User: The target is a DNA-binding helix-turn-helix protein from Providencia.

Target sequence: MNERKPNNLSLGKFIQKERLARQMTTTEIAQAISVSERVYSHYEEGSVSIYIEHLVALSSILKIDLQLFFDAYLNPEK

Starting antibody Fv, numbered sequentially along each chain: VH: EVQLLESGGGLVQPGGSLRLSCAASGFDLKSYNTNWVRQAPGKGLEWVSSIRAFIGSTYYADSLKGRFTISRDNSKNTLYLQMNSLRAEDTAVYYCARGPNSRTAIWGQGTLVTVSS VL: QSVLTQPPSASGTPGQRVTISCTGTSSDTELLDLVSWYQQLPGTAPKLLIYGVDERPSGVPNRFSGSKSGTSASLAISGLRSEDFADYYCGTVDKTTAAVVFGGGTRLEIK

Here is the predicted structure of the unmutated complex.
Amino acid sequence: MNERKPNNLSLGKFIQKERLARQMTTTEIAQAISVSERVYSHYEEGSVSIYIEHLVALSSILKIDLQLFFDAYLNPEK
Amino acid sequence: EVQLLESGGGLVQPGGSLRLSCAASGFDLKSYNTNWVRQAPGKGLEWVSSIRAFIGSTYYADSLKGRFTISRDNSKNTLYLQMNSLRAEDTAVYYCARGPNSRTAIWGQGTLVTVSS
Amino acid sequence: QSVLTQPPSASGTPGQRVTISCTGTSSDTELLDLVSWYQQLPGTAPKLLIYGVDERPSGVPNRFSGSKSGTSASLAISGLRSEDFADYYCGTVDKTTAAVVFGGGTRLEIK
Repeated sequence: MNERKPNNLSLGKFIQKERLARQMTTTEIAQAISVSERVYSHYEEGSVSIYIEHLVALSSILKIDLQLFFDAYLNPEK
Repeated sequence: EVQLLESGGGLVQPGGSLRLSCAASGFDLKSYNTNWVRQAPGKGLEWVSSIRAFIGSTYYADSLKGRFTISRDNSKNTLYLQMNSLRAEDTAVYYCARGPNSRTAIWGQGTLVTVSS
Repeated sequence: QSVLTQPPSASGTPGQRVTISCTGTSSDTELLDLVSWYQQLPGTAPKLLIYGVDERPSGVPNRFSGSKSGTSASLAISGLRSEDFADYYCGTVDKTTAAVVFGGGTRLEIK
């Protein structure tokens, strides 16, 4: 299901920024949250809605409070 | 509380070897990307090497490839930098840093390496 | 190889505002999207002031701010205080190689 809504795009950009700042590749982070690299890439692109279980895993892997993901999702002009 | 503490610096002659250690406390090293960054006296910061969270892939500055080796011992929660074939230009304070470009950045206080005859 | 260029020095008057620039090459417009800023007080380790262009970590005063325009990023310090006399570095992560890149540093002097 494609959710190329501004909210999904904003969240995807936030996730990408935080991954890159941590010097992580898409392969590494996809493996860490147990998804394929293609599924993970869709999350960063904002082309599909992220499952809550994967967002929680990203919170743990990236060491980011879950609230910051929701802030990014809810404020798409960023 | 989270902390990084470097050790192993000292005086060494050109061509010599030295192993630096960085002990981490308050967090697991394997869960973060960690880096060595050096600063020659009176000069700026220079990235040396990194080891990645989880998988442990290693990366090095081009000019240092082949002489320095980064490693991590997860059971001791300690990062290492093995420096071989040392040269005068390697004289610097060596810092270990957790994800220096991210919100979770932490730096140690550094350890001085002096390479001199 | 990515290069970040900073002026070697800057100066300001206490209470005023100063900016420090960090310029990347024109061929890598995304390089500055990840720019961070560090303060290094004499004899101490660097400290993160700003990451991701304009985000302040907890504990960093709001008189420090970051911005980006084109191939240049800026650190601004308003209400300049004597404790702000230090060296300032910009840094980034190369998106392709994952290498950390630092600018040459700017020494902020009090006039």

Model: Every structure and binding outcome here is computed, not measured.

User: What does light-chain Tyr51Ile do in the first round?

Model: It ranks about level with the starting design, which remains the parent. The model cannot place the antibody reliably with either the aromatic ring or the branched aliphatic side chain at this framework position.

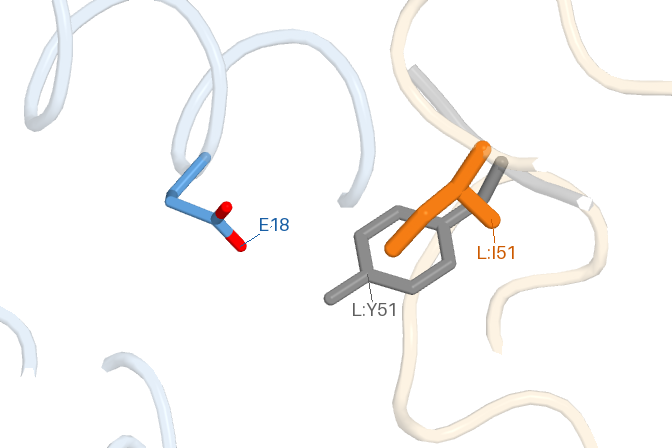
Light-chain Tyr51Ile near target Glu18, with the old side chain gray, the new one orange and target residues blue. Each close-up shows one of several predicted models, with close polar atoms joined by dashes; a bond that most other predictions lack is treated as absent in the text.

User: What about heavy-chain Ser57Tyr, in CDR-H2?

Model: Computed binding goes down, so the edit is dropped. Neither version settles into a dependable pose, leaving no contacts to explain the decline.

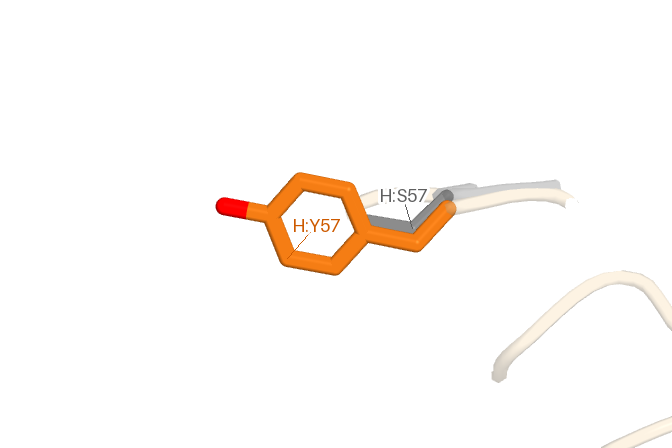
Heavy-chain Ser57Tyr, with the old binder laid onto the new pose and no target residue close enough to draw.

User: And heavy-chain Asn33Ser, in CDR-H1?

Model: Predicted affinity rises sharply, and this becomes the parent. A well-defined complex now appears, in which Ser33 hydrogen-bonds to the backbone of target Arg22 and rests against Gln23. The shorter side chain probably lets the antibody sit close to the target where a helix gives way to a loop.

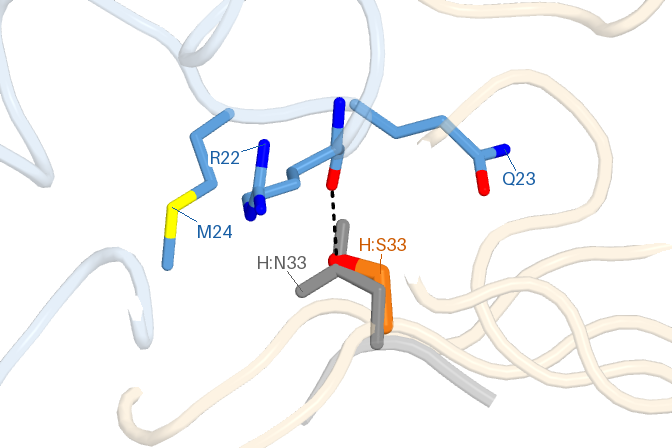
Heavy-chain Asn33Ser with target Arg22, Gln23 and Met24.

User: The next round combines heavy-chain Phe54Tyr and Ser57Gly with light-chain Lys95His.

Model: Computed binding is essentially unchanged, and the parent stays. Phe54 lies against target Met24 and Ile61. Tyr54 gives up Met24 but keeps Ile61, and adds hydrogen bonds to the Ile61 backbone and to Lys63. Gly57 loses serine's faint touch on target Glu28, while His95 covers target Leu20 as lysine did. New hydrogen bonds evidently do not guarantee a higher rank.

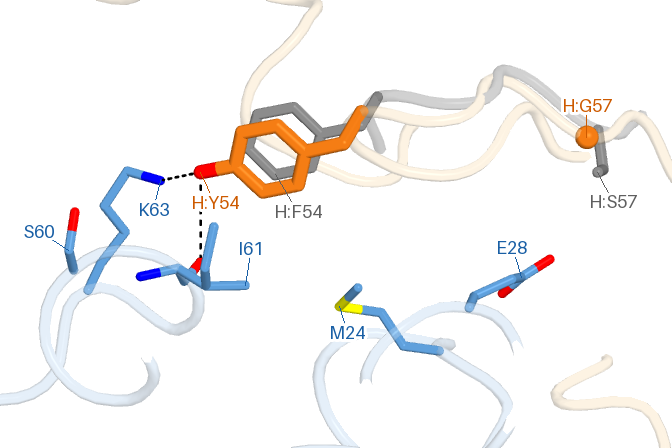
Heavy-chain Phe54Tyr and Ser57Gly with target Met24, Glu28, Ile61 and Lys63.

User: How do heavy-chain Tyr32Val, Phe54Leu and Ser102Arg fare together?

Model: The variant is far less likely to bind, by the model, and is discarded with no reliable pose. In the parent, Tyr32 leans on target Lys63, Phe54 on Met24 and Ile61, and Ser102 on Ala21 and Arg22. Shrinking the aromatics may cost packing, and a new arginine could repel target Arg22, but these effects cannot be separated.

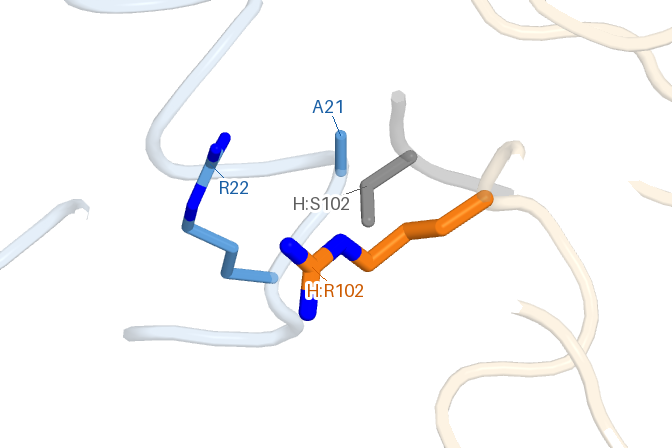
Heavy-chain Ser102Arg with target Ala21 and Arg22.

User: What happens with heavy-chain Arg103His and light-chain Leu34Asp?

Model: They rank much lower and are not kept, and the placement becomes uncertain. Arg103, in CDR-H3, forms a salt bridge with target Glu18, despite lying near the like charge of Arg22. Leu34, in CDR-L1, nestles against target Lys17 and Leu20. Histidine is shorter than arginine and mostly neutral, and aspartate puts a charge beside a hydrophobic residue, so either could be responsible.

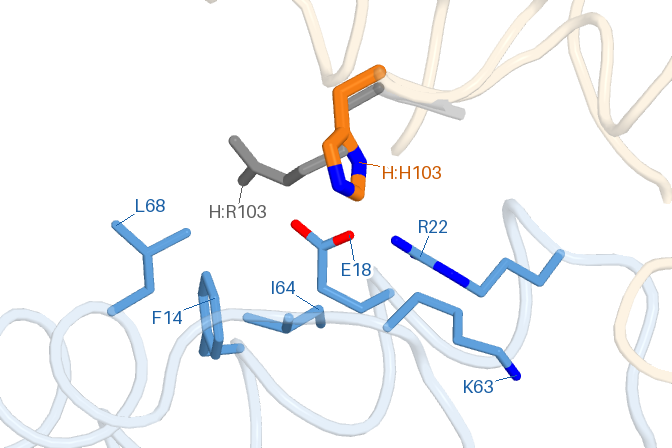
Heavy-chain Arg103His, laid onto the parent's pose, with target Phe14, Glu18 and Arg22 among the residues drawn.

User: And heavy-chain Asn35Tyr and Ser57Phe with light-chain Gly52Tyr?

Model: Predicted affinity falls steeply, so the parent stands. Asn35 hydrogen-bonds to target Gln23, while Ser57 and Gly52 only graze target Glu28 and Lys17, respectively. With large rings at these positions, no trustworthy complex emerges. Crowding is a plausible cause, as is the loss of the Gln23 bond.

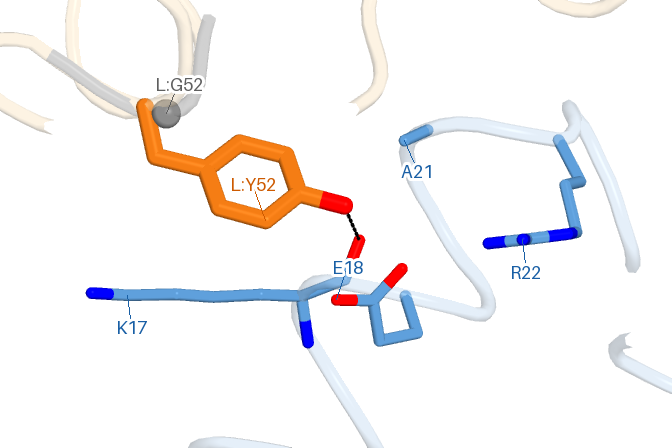
Light-chain Gly52Tyr with target Lys17, Glu18, Ala21 and Arg22.

User: What does heavy-chain Arg52Lys do on its own?

Model: It is inferior by the score, and arginine stays. Both side chains hydrogen-bond to the backbone of target Gln23 and lie against Glu28, but only arginine makes a salt bridge with Glu28. Light-chain Ala98 also loses its packing against Gln23. Positive charge alone seems insufficient: arginine's broad guanidinium group can probably serve backbone and carboxylate at once.

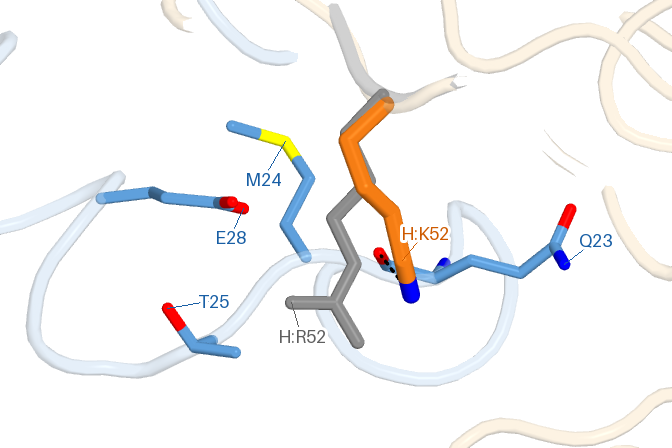
Heavy-chain Arg52Lys with target Gln23, Met24, Thr25 and Glu28.

User: Next is heavy-chain Pro100Gln, in CDR-H3.

Model: Computed binding drops a long way, and proline is retained. Either residue merely brushes target Gln23. Heavy-chain Arg52 gains packing against Gln23, while the backbone of light-chain Ala98 loses its hydrogen bond to it. These shifts hardly explain so large a fall; proline's rigid ring may help shape the loop.

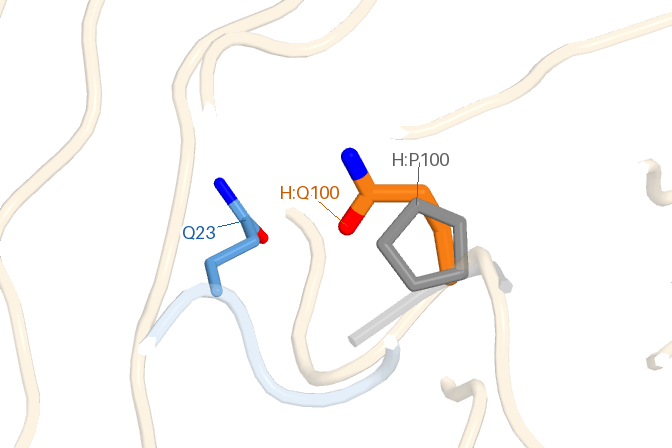
Heavy-chain Pro100Gln with target Gln23.

User: What about heavy-chain Ser33Gly with light-chain Ala98Glu?

Model: The pair ranks lower and is set aside. Gly33 still bonds to the backbone of target Arg22, through its own backbone, but lacks serine's packing against Gln23. Glu98 trades alanine's packing and backbone bond with Gln23 for contact with target Leu20. Heavy-chain Ala53 and Tyr59 pick up hydrogen bonds to Gln23, but heavy-chain Arg52 loses its salt bridge to Glu28. That loss also accompanies the decline with Arg52Lys, which suggests the bridge matters.

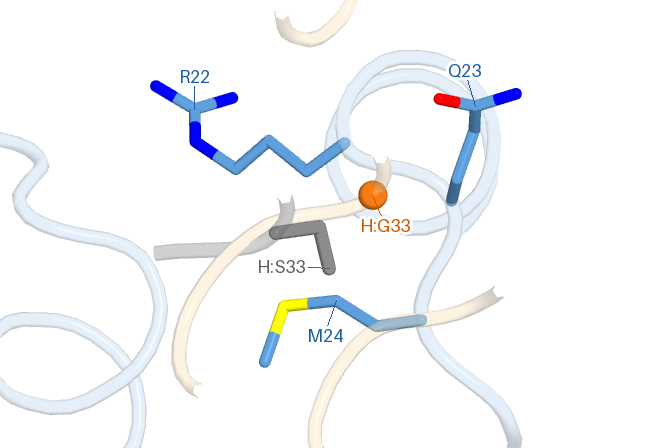
Heavy-chain Ser33Gly with target Arg22, Gln23 and Met24.

User: And heavy-chain Tyr32Gly with light-chain Glu55Asn?

Model: This variant is less likely to bind, by the model, so the parent holds. Glycine removes the ring that rested on target Lys63, while Asn55 only skims target Lys78, where glutamate had no lasting contact. Heavy-chain Phe54 slides from target Met24 and Ile61 to Ala32, and heavy-chain Ile55 leaves Glu28. The missing ring may loosen this edge of the interface, though neither edit is tested alone.

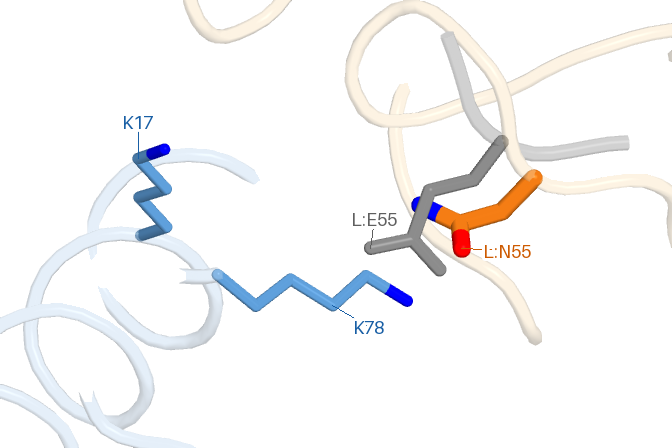
Light-chain Glu55Asn with target Lys17 and Lys78.

User: How does heavy-chain Arg103Thr with light-chain Leu34Ile turn out?

Model: It is far inferior by the score and goes no further, with no dependable pose. Threonine cannot reproduce arginine's salt bridge to target Glu18, whereas isoleucine keeps a hydrophobic group for target Lys17 and Leu20. That casts suspicion on losing Arg103, but both rounds that replace it also alter light-chain Leu34.

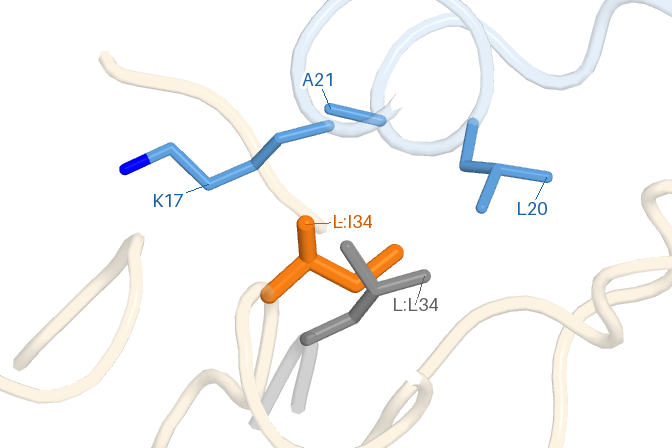
Light-chain Leu34Ile with target Lys17, Leu20 and Ala21.

User: Now take heavy-chain Ser57Asn and Gly99Gln with light-chain Leu34Val.

Model: Computed binding goes up, and all three edits enter the new parent. Asn57 hydrogen-bonds to target Glu28, which serine scarcely reached. Gln99 lies against target Arg22, where glycine only brushed Gln23, and Val34 preserves the packing on Lys17 and Leu20. Heavy-chain Tyr59 also bonds to Glu28, and heavy-chain Ile55 meets Gln31, although heavy-chain Phe54 leaves Met24 and light-chain Lys95 leaves Leu20. A closer fit around Glu28 and Arg22 may explain the gain, but the credit belongs to the set.

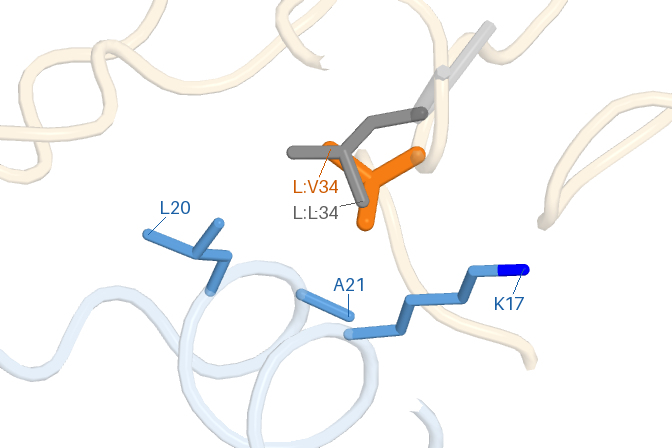
Light-chain Leu34Val with target Lys17, Leu20 and Ala21.

User: What do heavy-chain Asn101Leu and Ser102Thr do?

Model: Predicted affinity holds steady, and the parent is unchanged. Leu101 sits against target Ala21, which asparagine only grazed, and Thr102 extends serine's contact from Ala21 to Arg22. Meanwhile heavy-chain Ser50 loses its hydrogen bond to target Gln23, perhaps offsetting the added packing.

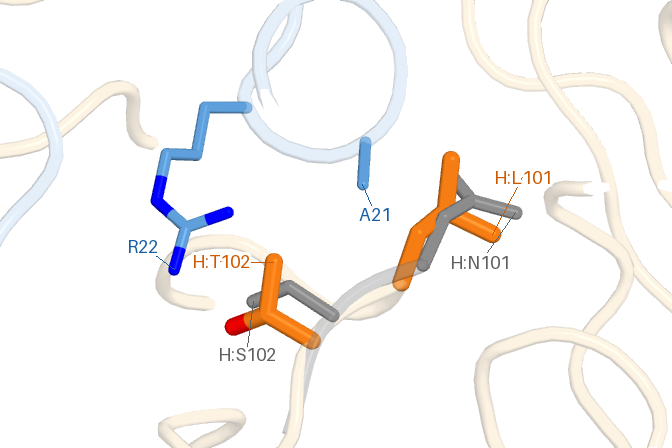
Heavy-chain Ser102Thr and Asn101Leu with target Ala21 and Arg22.

User: And heavy-chain Ser102Thr alone?

Model: It ranks about the same, so serine remains. With its extra methyl group, threonine again reaches target Arg22 as well as Ala21. Light-chain Val34 gains contact with Ala21 and light-chain Val93 with Gln23, while light-chain Ala98 leaves Met24. Either small hydroxyl side chain appears to fit.

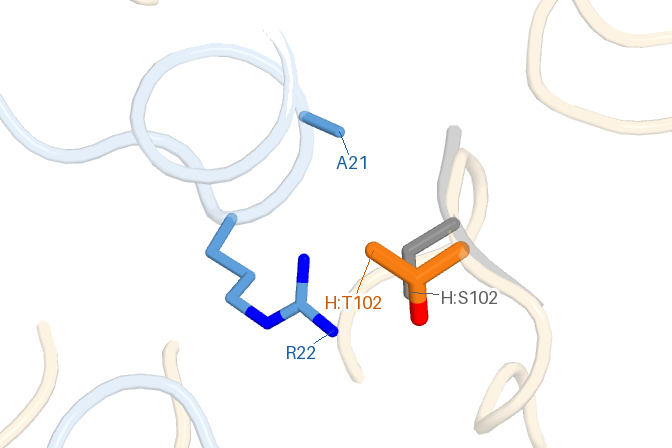
Heavy-chain Ser102Thr with target Ala21 and Arg22.

User: What about heavy-chain Ser33His with light-chain Thr96Asn?

Model: Computed binding goes down sharply, and both edits are dropped. The pose in which Ser33 bonds to the target Arg22 backbone and touches Gln23 gives way to an uncertain one. Thr96 has only a glancing contact with target Thr25, so histidine is the likelier cause. This fits a tight space at heavy-chain position 33: serine and glycine allow a defined complex, while designs with asparagine or histidine lack one.

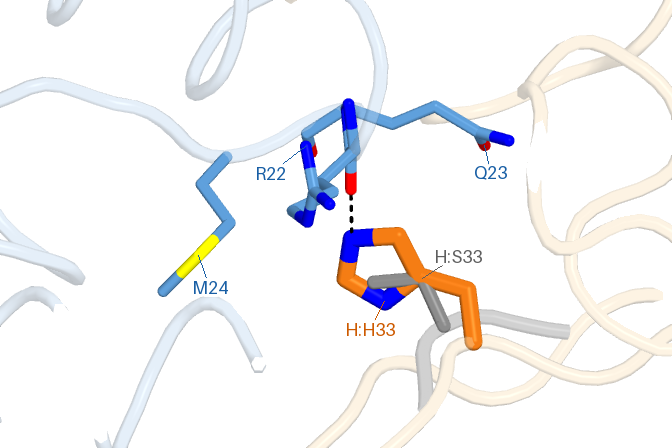
Heavy-chain Ser33His with target Arg22, Gln23 and Met24.

User: How about heavy-chain Thr104Asp with light-chain Glu55Lys?

Model: The pair is superior by the score and becomes the parent. Thr104 hardly reaches target Arg22, whereas Asp104 forms a salt bridge with it. Lys55 gives up glutamate's slight touch on target Lys78 and makes no lasting contact. Pairing an acid with Arg22 is the more obvious explanation, though the light-chain charge reversal could also contribute.

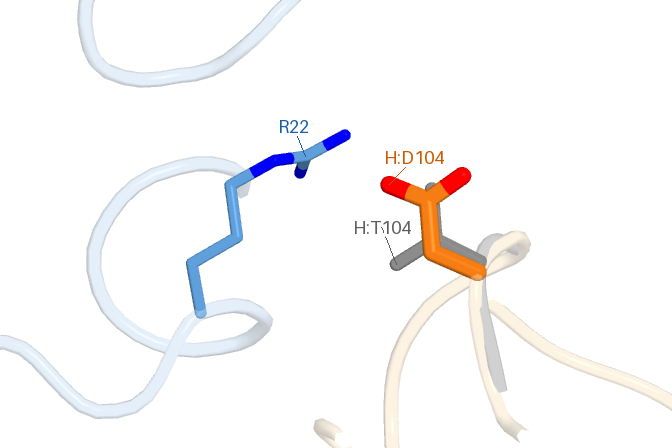
Heavy-chain Thr104Asp with target Arg22.

User: And heavy-chain Asn101Leu with light-chain Val53Ala?

Model: The ranking hardly moves, and the parent is kept. Leu101 again improves on asparagine's light contact with target Ala21, and heavy-chain Ser50 again loses its bond to target Gln23, suggesting a recurring trade. Neither valine nor alanine at light-chain position 53 steadily engages the target.

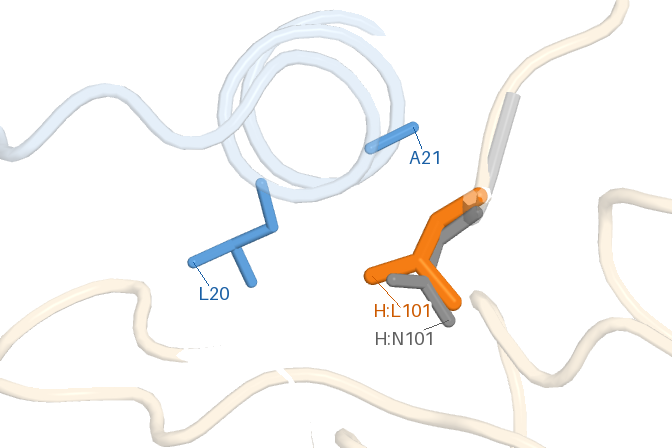
Heavy-chain Asn101Leu with target Leu20 and Ala21.

User: Which design is best overall, and what does this target want?

Model: The best carries heavy-chain Asn33Ser, Ser57Asn, Gly99Gln and Thr104Asp, with light-chain Leu34Val and Glu55Lys. It ranks far above the start and has a confidently predicted interface.

Its sequence: VH: EVQLLESGGGLVQPGGSLRLSCAASGFDLKSYSTNWVRQAPGKGLEWVSSIRAFIGNTYYADSLKGRFTISRDNSKNTLYLQMNSLRAEDTAVYYCARQPNSRDAIWGQGTLVTVSS VL: QSVLTQPPSASGTPGQRVTISCTGTSSDTELLDVVSWYQQLPGTAPKLLIYGVDKRPSGVPNRFSGSKSGTSASLAISGLRSEDFADYYCGTVDKTTAAVVFGGGTRLEIK

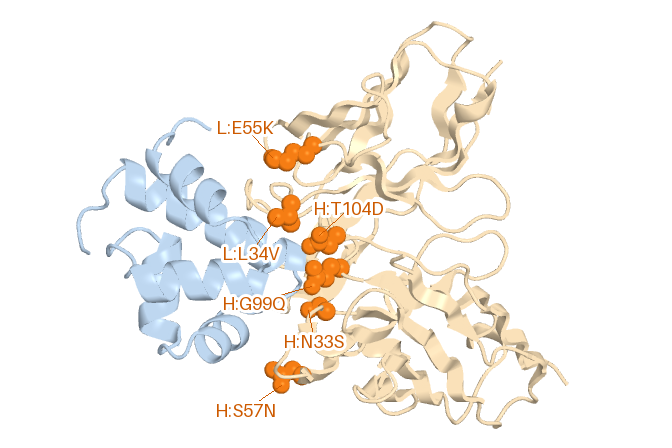
The final complex, with the target pale blue, the binder pale orange and side chains that differ from the start as orange spheres.

The predictions favor a close, polar fit around target Arg22 and Gln23. Heavy-chain position 33 needs to be small, ideally serine, with heavy-chain Asn35 and Ser50 offering hydrogen bonds to Gln23. Target Arg22 suits an acid at heavy-chain 104 and packing from heavy-chain Gln99. Target Glu28 suits arginine at heavy-chain 52, backed by hydrogen-bond donors at 57 and 59.

Around that center, the model favors aromatics at heavy-chain 32 and 54, against target Lys63 and Ile61. Light-chain Val34 and Val93 supply hydrophobic cover for target Leu20, and light-chain Asp33 pairs with target Lys13.

The predictions argue against bulk at heavy-chain 33, lysine at heavy-chain 52 and glutamine in place of heavy-chain Pro100. On less direct evidence, they also disfavor large rings at heavy-chain 35 or 57 and replacing heavy-chain Arg103, although its Glu18 salt bridge is not among the final design's contacts. Extra packing on target Ala21 brings no computed gain.